# Fitting a nanobody to the helices of an Hpt domain

The starting design is a nanobody whose three binding loops, the CDRs, rest against the helices of an Hpt domain-containing protein from Roseobacteraceae.

Target: MIDWNRVKILRTELGAENFADVVGLFLDEMETELPKLPHADTQSELVDLLHFLKGGALNLGFAEFSELCRDGETKATGHGPQDVNIRQIVASYHQSRACFVDGLDKIDTD

Starting design: QVQLVESGGGLVQVGGSLRLSCVVSGSDFDDGIMGWYRQAPGKRREMVADIFPRGRKVYAGSVKGRFTISRDNAKKTSYLQMNNVKPEDTGVYYCRLMYASVYWGQGTQVTVSS

The predicted pose of the binder on its target:
Amino acid sequence: MIDWNRVKILRTELGAENFADVVGLFLDEMETELPKLPHADTQSELVDLLHFLKGGALNLGFAEFSELCRDGETKATGHGPQDVNIRQIVASYHQSRACFVDGLDKIDTD
Amino acid sequence: QVQLVESGGGLVQVGGSLRLSCVVSGSDFDDGIMGWYRQAPGKRREMVADIFPRGRKVYAGSVKGRFTISRDNAKKTSYLQMNNVKPEDTGVYYCRLMYASVYWGQGTQVTVSS
Repeated sequence: MIDWNRVKILRTELGAENFADVVGLFLDEMETELPKLPHADTQSELVDLLHFLKGGALNLGFAEFSELCRDGETKATGHGPQDVNIRQIVASYHQSRACFVDGLDKIDTD
Repeated sequence: QVQLVESGGGLVQVGGSLRLSCVVSGSDFDDGIMGWYRQAPGKRREMVADIFPRGRKVYAGSVKGRFTISRDNAKKTSYLQMNNVKPEDTGVYYCRLMYASVYWGQGTQVTVSS
């Protein structure tokens, strides 16, 4: 669900003193955009939202969520927005976020 | 091919101002995190500022209140406005794009003189 090696690499790149702030902004920006998924009016809007969420997901190591965003982006582009399982994508984010927050304390002690 | 080109470096007097620019081609600028990093001689490269795709910003403590990061998605350009510069701001300044991969510019020298 979470690629913890990616999370550790991100912390090293940012420095421990900046990591919490940057992680907070990743989560805040994704959580601002995620509720827009059920209300996307056009194929282009849905594709753009999924592309944005995929980028944030890859950087935080949300491996399962990023795959769902990528698959949704592909389906929206090729088949149209009706083929995208928005509920599954939103559920995967919340599961990933919970796992990520619960696991953060462990990488800080390691 | 992703390319990042910094410009605007040079000499600046203590207390002065300088504006750095970074033009990006060949990648997802609009959905990527743009950042400015710096490296002084004999030190590790350190974060100066990051700006997220929706405009949220993070600054290193040493530059808060003095530096401002911004982005112009239409021009695929990130800016670092450096005000009230200090001798410790001297170094090579790199821009960075982060989306799926991390991309670095070649760097631009900033030298603060008294």

All structures and binding effects here come from a computer model, not from measurement. Residues are numbered sequentially along each chain.

CDR1 lies against target F26, H51 and F52. CDR2 covers a hydrophobic patch of target V22, L25 and F26 and reaches an acidic edge formed by target D28, E29 and E33. CDR3 sits by target L10, H51, G55 and N59. Each step is compared with the baseline, the best design so far.

## CDR2 and neighboring CDR1

Q: How does the binder fare with D31S + R56L?

A: The pair is strongly disfavored by the calculation. In the baseline, binder D31 touches target H51 and F52, while binder R56 lies along target L25 and E29 and forms a salt bridge with target D28. The variant cannot be placed reliably, so its contacts offer no explanation.

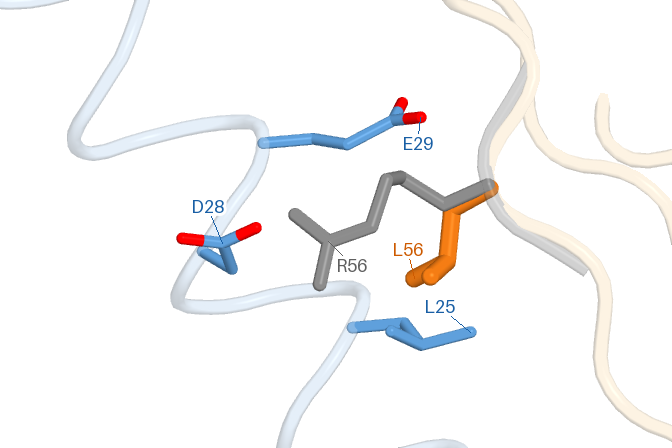
R56L laid onto the earlier design's pose, with the old side chain gray, the new one orange, and target L25, D28 and E29 blue. The close-ups each come from a single predicted structure, whose polar contacts are dashed; a bond that most other predictions lack is treated as absent in the text.

Q: What does F52L do in CDR2?

A: The calculation is about neutral, and the baseline stays. Leucine keeps the ring's contacts with target V22, L25 and F26 but not E29, while CDR1 trades contacts at target H51 and F52 for a hydrogen bond to N59. A smaller hydrophobic side chain seems adequate here.

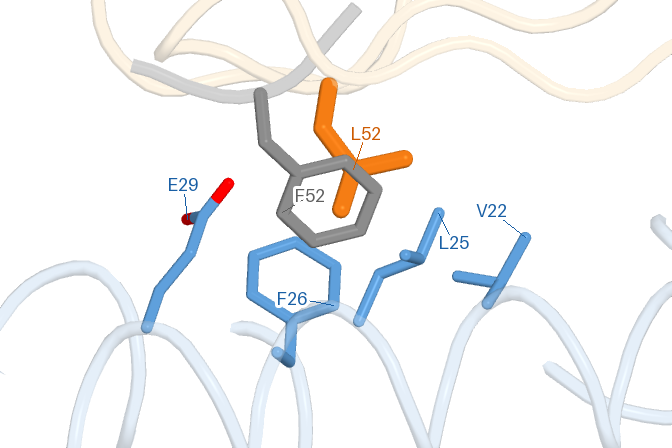
Binder F52L beside target V22, L25, F26 and E29.

Q: What about R56S alone?

A: It is favored by the calculation and joins the baseline. Serine gives up the salt bridge to target D28 but still touches L25, and it hydrogen-bonds to target E29 through both side chain and backbone. These close bonds may suit the acidic edge better than a charge on a long, flexible arm.

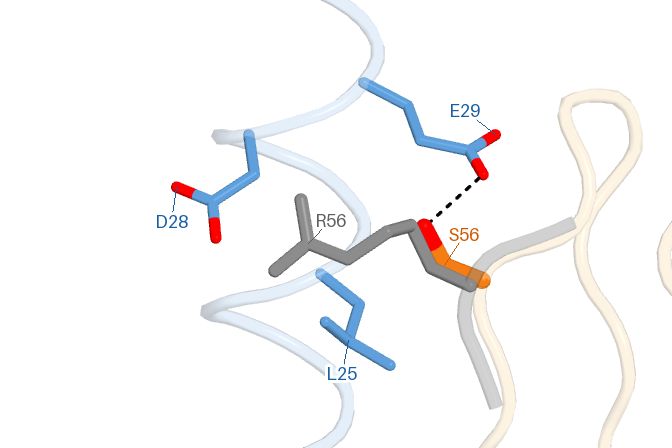
R56S with target L25, D28 and E29.

Q: How does CDR1 respond to I33P?

A: This edit is disfavored. Proline touches target F26 as isoleucine does, but hydrogen bonds to target H51 shift: binder D28 and Y99 each lose one, and binder D31 gains one. Proline's constrained backbone may reshape the loop.

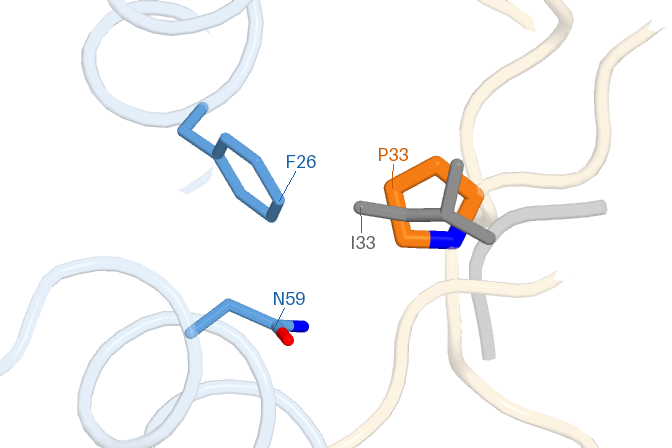
I33P near target F26 and N59.

## CDR3 and the loops beside it

Q: What follows from R54K + M98S, in CDR2 and CDR3?

A: The calculation favors the pair, and both edits are carried forward. Lysine keeps arginine's contacts with target E29, E33 and F52, though without the E33 salt bridge. Serine replaces methionine's contacts at target L10 and N59 with a hydrogen bond to N59, a natural partner for a hydroxyl. Binder D31 also gains a bond to the backbone of target F52. Neither edit can be credited alone.

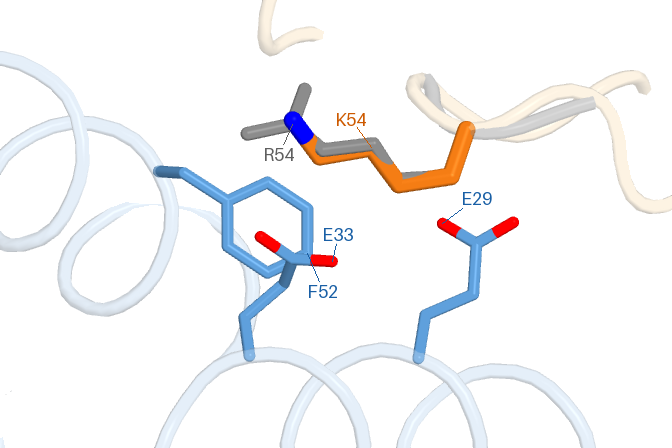
R54K against target E29, E33 and F52.

Q: What does I33P do on this baseline?

A: Here it is strongly disfavored. Contact with target F26 survives, but binder D28 no longer rests against target H51, and binder D31 lets go of target F52. Again the cost seems to fall on the surrounding loop.

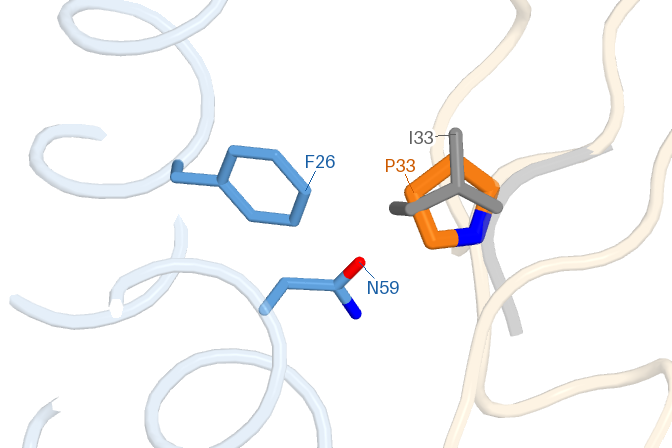
I33P alongside target F26 and N59.

Q: How does P53Y + S98L compare?

A: The calculation strongly disfavors it. Baseline P53 rests on target F52, and binder S98 bonds to target N59. No dependable pose emerges for the variant, so crowding by tyrosine and loss of the serine hydroxyl are only possible causes.

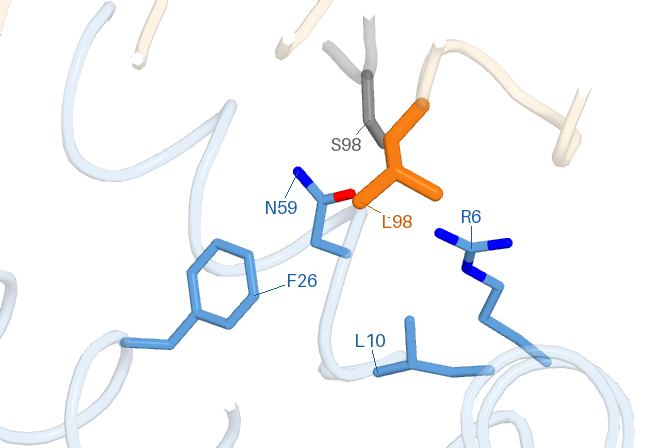
S98L among target R6, L10, F26 and N59.

Q: And S56L + A100I, in CDR2 and CDR3?

A: This pair is also heavily disfavored. Leucine cannot make serine's side-chain hydrogen bond to target E29, and isoleucine adds bulk where alanine only grazes target L58. The model finds no convincing placement, which leaves the cause open.

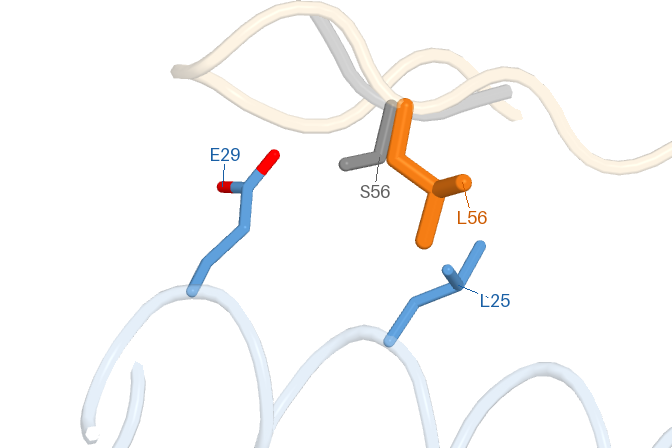
S56L laid onto the earlier design's pose, with target L25 and E29.

Q: What happens with P53S + S98F?

A: It is disfavored by a wide margin. Serine keeps proline's contact with target F52, while phenylalanine leans on target R6, L58 and N59 in place of the hydrogen bond to N59. Binder K54 and S56 lose their backbone bonds to target E29, suggesting that a looser CDR2 or a bulkier CDR3 shifts the fit.

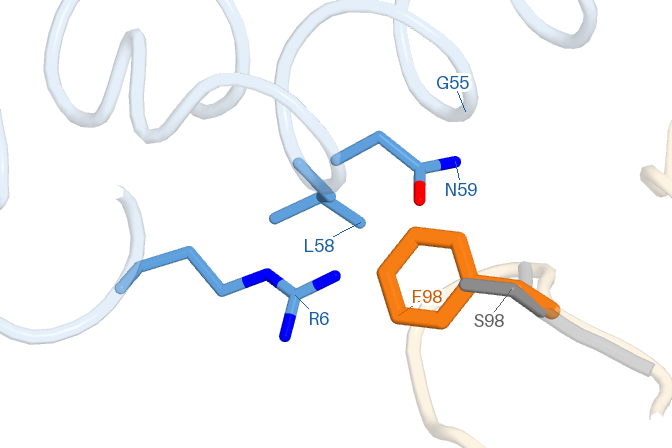
S98F with target R6, G55, L58 and N59.

## CDR1 and the surface around target H51

Q: What is the effect of D31L + G55L, in CDR1 and CDR2?

A: The calculation strongly disfavors the combination. Binder L31 keeps target H51 but loses aspartate's contacts with target F52. Binder L55 finds no stable partner where glycine brushed target E29, and its neighbors lose their backbone bonds to E29. Glycine may allow a turn that leucine resists, though the two effects are not separated.

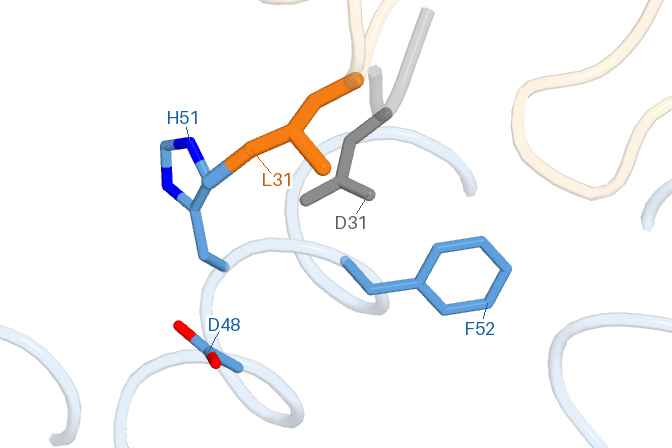
D31L near target D48, H51 and F52.

Q: How does D31Y + I33L fare within CDR1?

A: It is favored by the calculation and becomes the baseline. Tyrosine still touches target H51 and F52, and it exchanges aspartate's bond to the F52 backbone for one to target D48. Leucine keeps the contact with target F26. Elsewhere, binder K54 gains a salt bridge to target E33, and binder S98 a bond to target R6. The ring plausibly covers the aromatic patch while carrying its hydroxyl to D48, but leucine may contribute too.

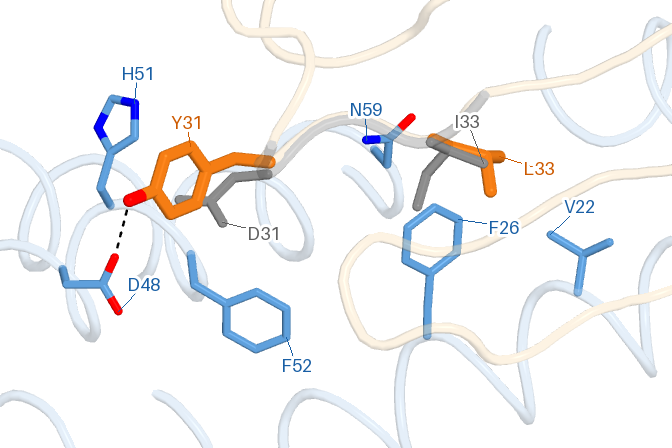
D31Y + I33L with target V22, F26, D48, H51, F52 and N59.

Q: What does D28P + Y31T do in the same loop?

A: The pair is strongly disfavored. Proline touches target H51 without aspartate's hydrogen bond, and threonine keeps target H51 and F52 but misses D48. Binder S56 also loses its bonds to target E29. New bonds from the CDR3 backbone to target R6 apparently do not compensate.

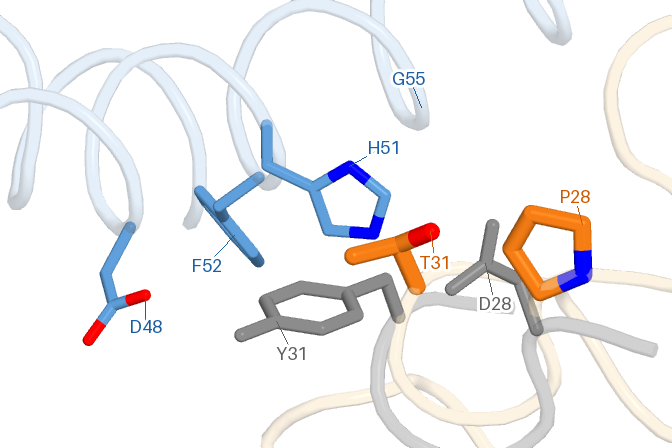
D28P + Y31T beside target D48, H51, F52 and G55.

Q: What about binder D28Y by itself?

A: The calculation disfavors it. Aspartate sits against target H51 and hydrogen-bonds to it, whereas tyrosine hardly meets it. A compact hydrogen-bond acceptor appears to fit this spot better than a large ring.

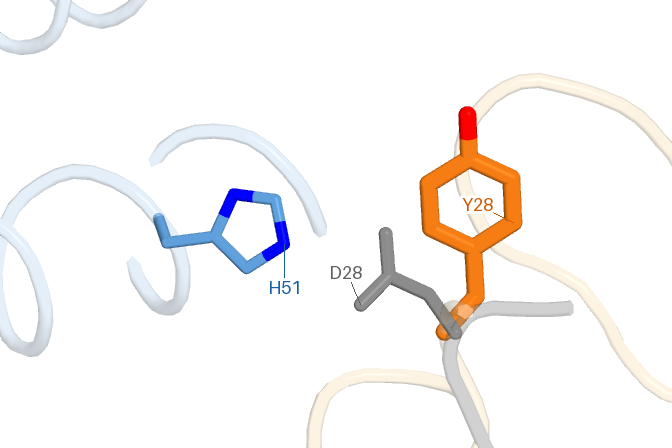
Binder D28Y next to target H51.

Q: And Y31T by itself?

A: This single edit is strongly disfavored. Threonine retains only target H51, losing D48 and F52, and binder S56 loses its backbone bond to target E29. This step isolates position 31 and suggests that tyrosine's reach and broad surface matter on this baseline.

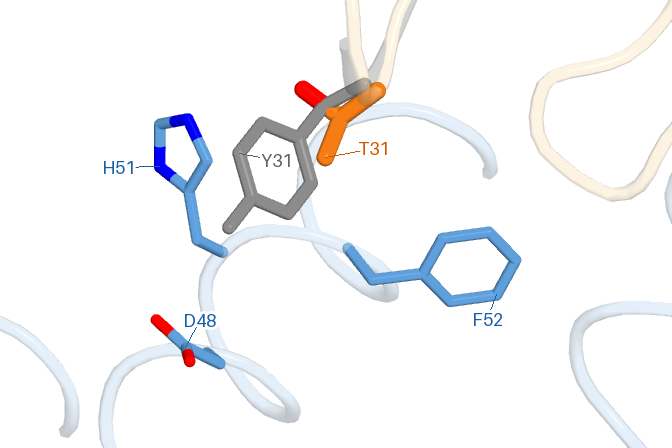
Y31T with target D48, H51 and F52.

## CDR3, CDR2 and the charged edges

Q: How does CDR3 respond to Y99H + V102E?

A: The calculation disfavors the pair heavily. Histidine keeps tyrosine's bond to the backbone of target H51 but loses the bond to its side chain and the contact with target K54. Where valine only skims target R6 and E13, glutamate forms a salt bridge with R6 but approaches the like-charged E13. Binder S98 also loses its bond to target R6, so the new salt bridge may come at too high a price.

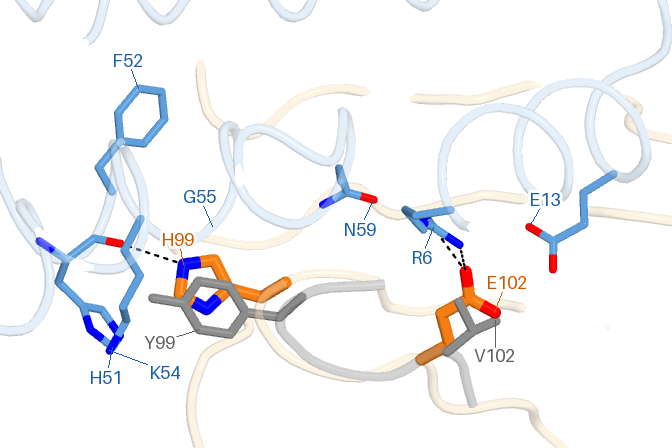
Y99H + V102E among target R6, E13, H51, F52, K54, G55 and N59.

Q: What comes of K54T + Y59E in CDR2?

A: It is disfavored by the calculation. Threonine hydrogen-bonds to target E29 and touches target F52 but lacks lysine's salt bridge to E33. Glutamate has no lasting partner where tyrosine lightly met target N18. Making the loop more negative beside an acidic surface is a plausible cost, although the edits are not tested apart.

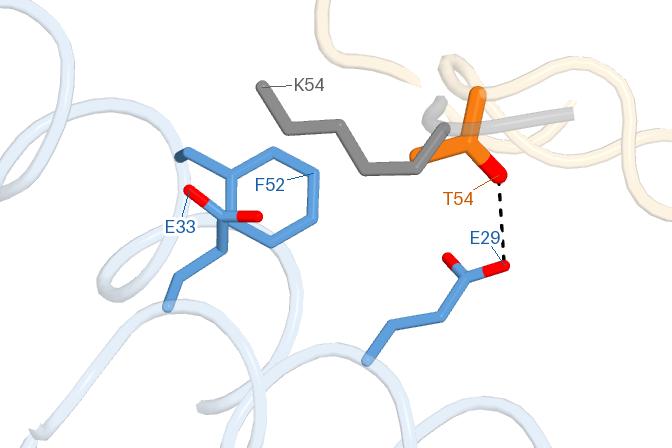
Binder K54T beside target E29, E33 and F52.

## The whole interface

The best design carries D31Y + I33L + R54K + R56S + M98S. The calculation strongly favors it over the start, and its interface is predicted with confidence.

Final design: QVQLVESGGGLVQVGGSLRLSCVVSGSDFDYGLMGWYRQAPGKRREMVADIFPKGSKVYAGSVKGRFTISRDNAKKTSYLQMNNVKPEDTGVYYCRLSYASVYWGQGTQVTVSS

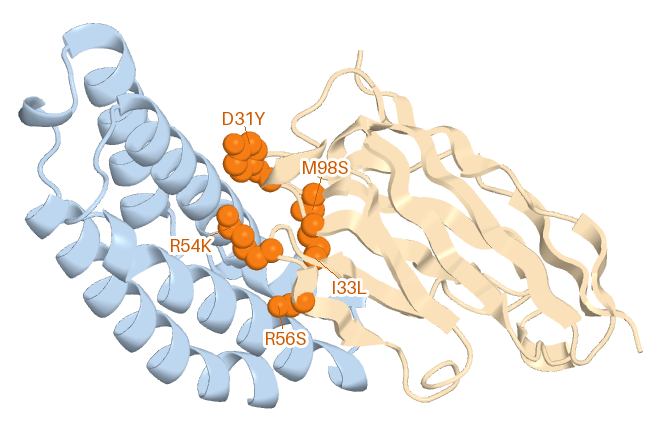
The final complex, with the target pale blue, the binder pale orange, and side chains that differ from the start as orange spheres.

Around target H51, the predictions favor aromatic side chains that can also hydrogen-bond: binder Y31 reaching target D48, and binder Y99 bonding to H51, supported by a compact D28. Over target V22, L25 and F26, they favor hydrophobic cover from binder L33, F52 and V58, with leucine about as good at 52 when tried on the starting design.

At target E29 and E33, the preferred CDR2 has a long, positive side chain at 54 and a small, polar one at 56, with P53 and G55 retained. Its backbone bonds to target E29 are lost in many disfavored variants. Near target R6 and N59, the preferred design offers a small hydroxyl at binder position 98.

The predictions argue against proline at binder position 33, tyrosine at 28 and threonine at 31, each tested alone. Leucine at 56, leucine or phenylalanine at 98, and glutamate at 102 near target E13 also look best avoided, though that evidence comes only from paired edits.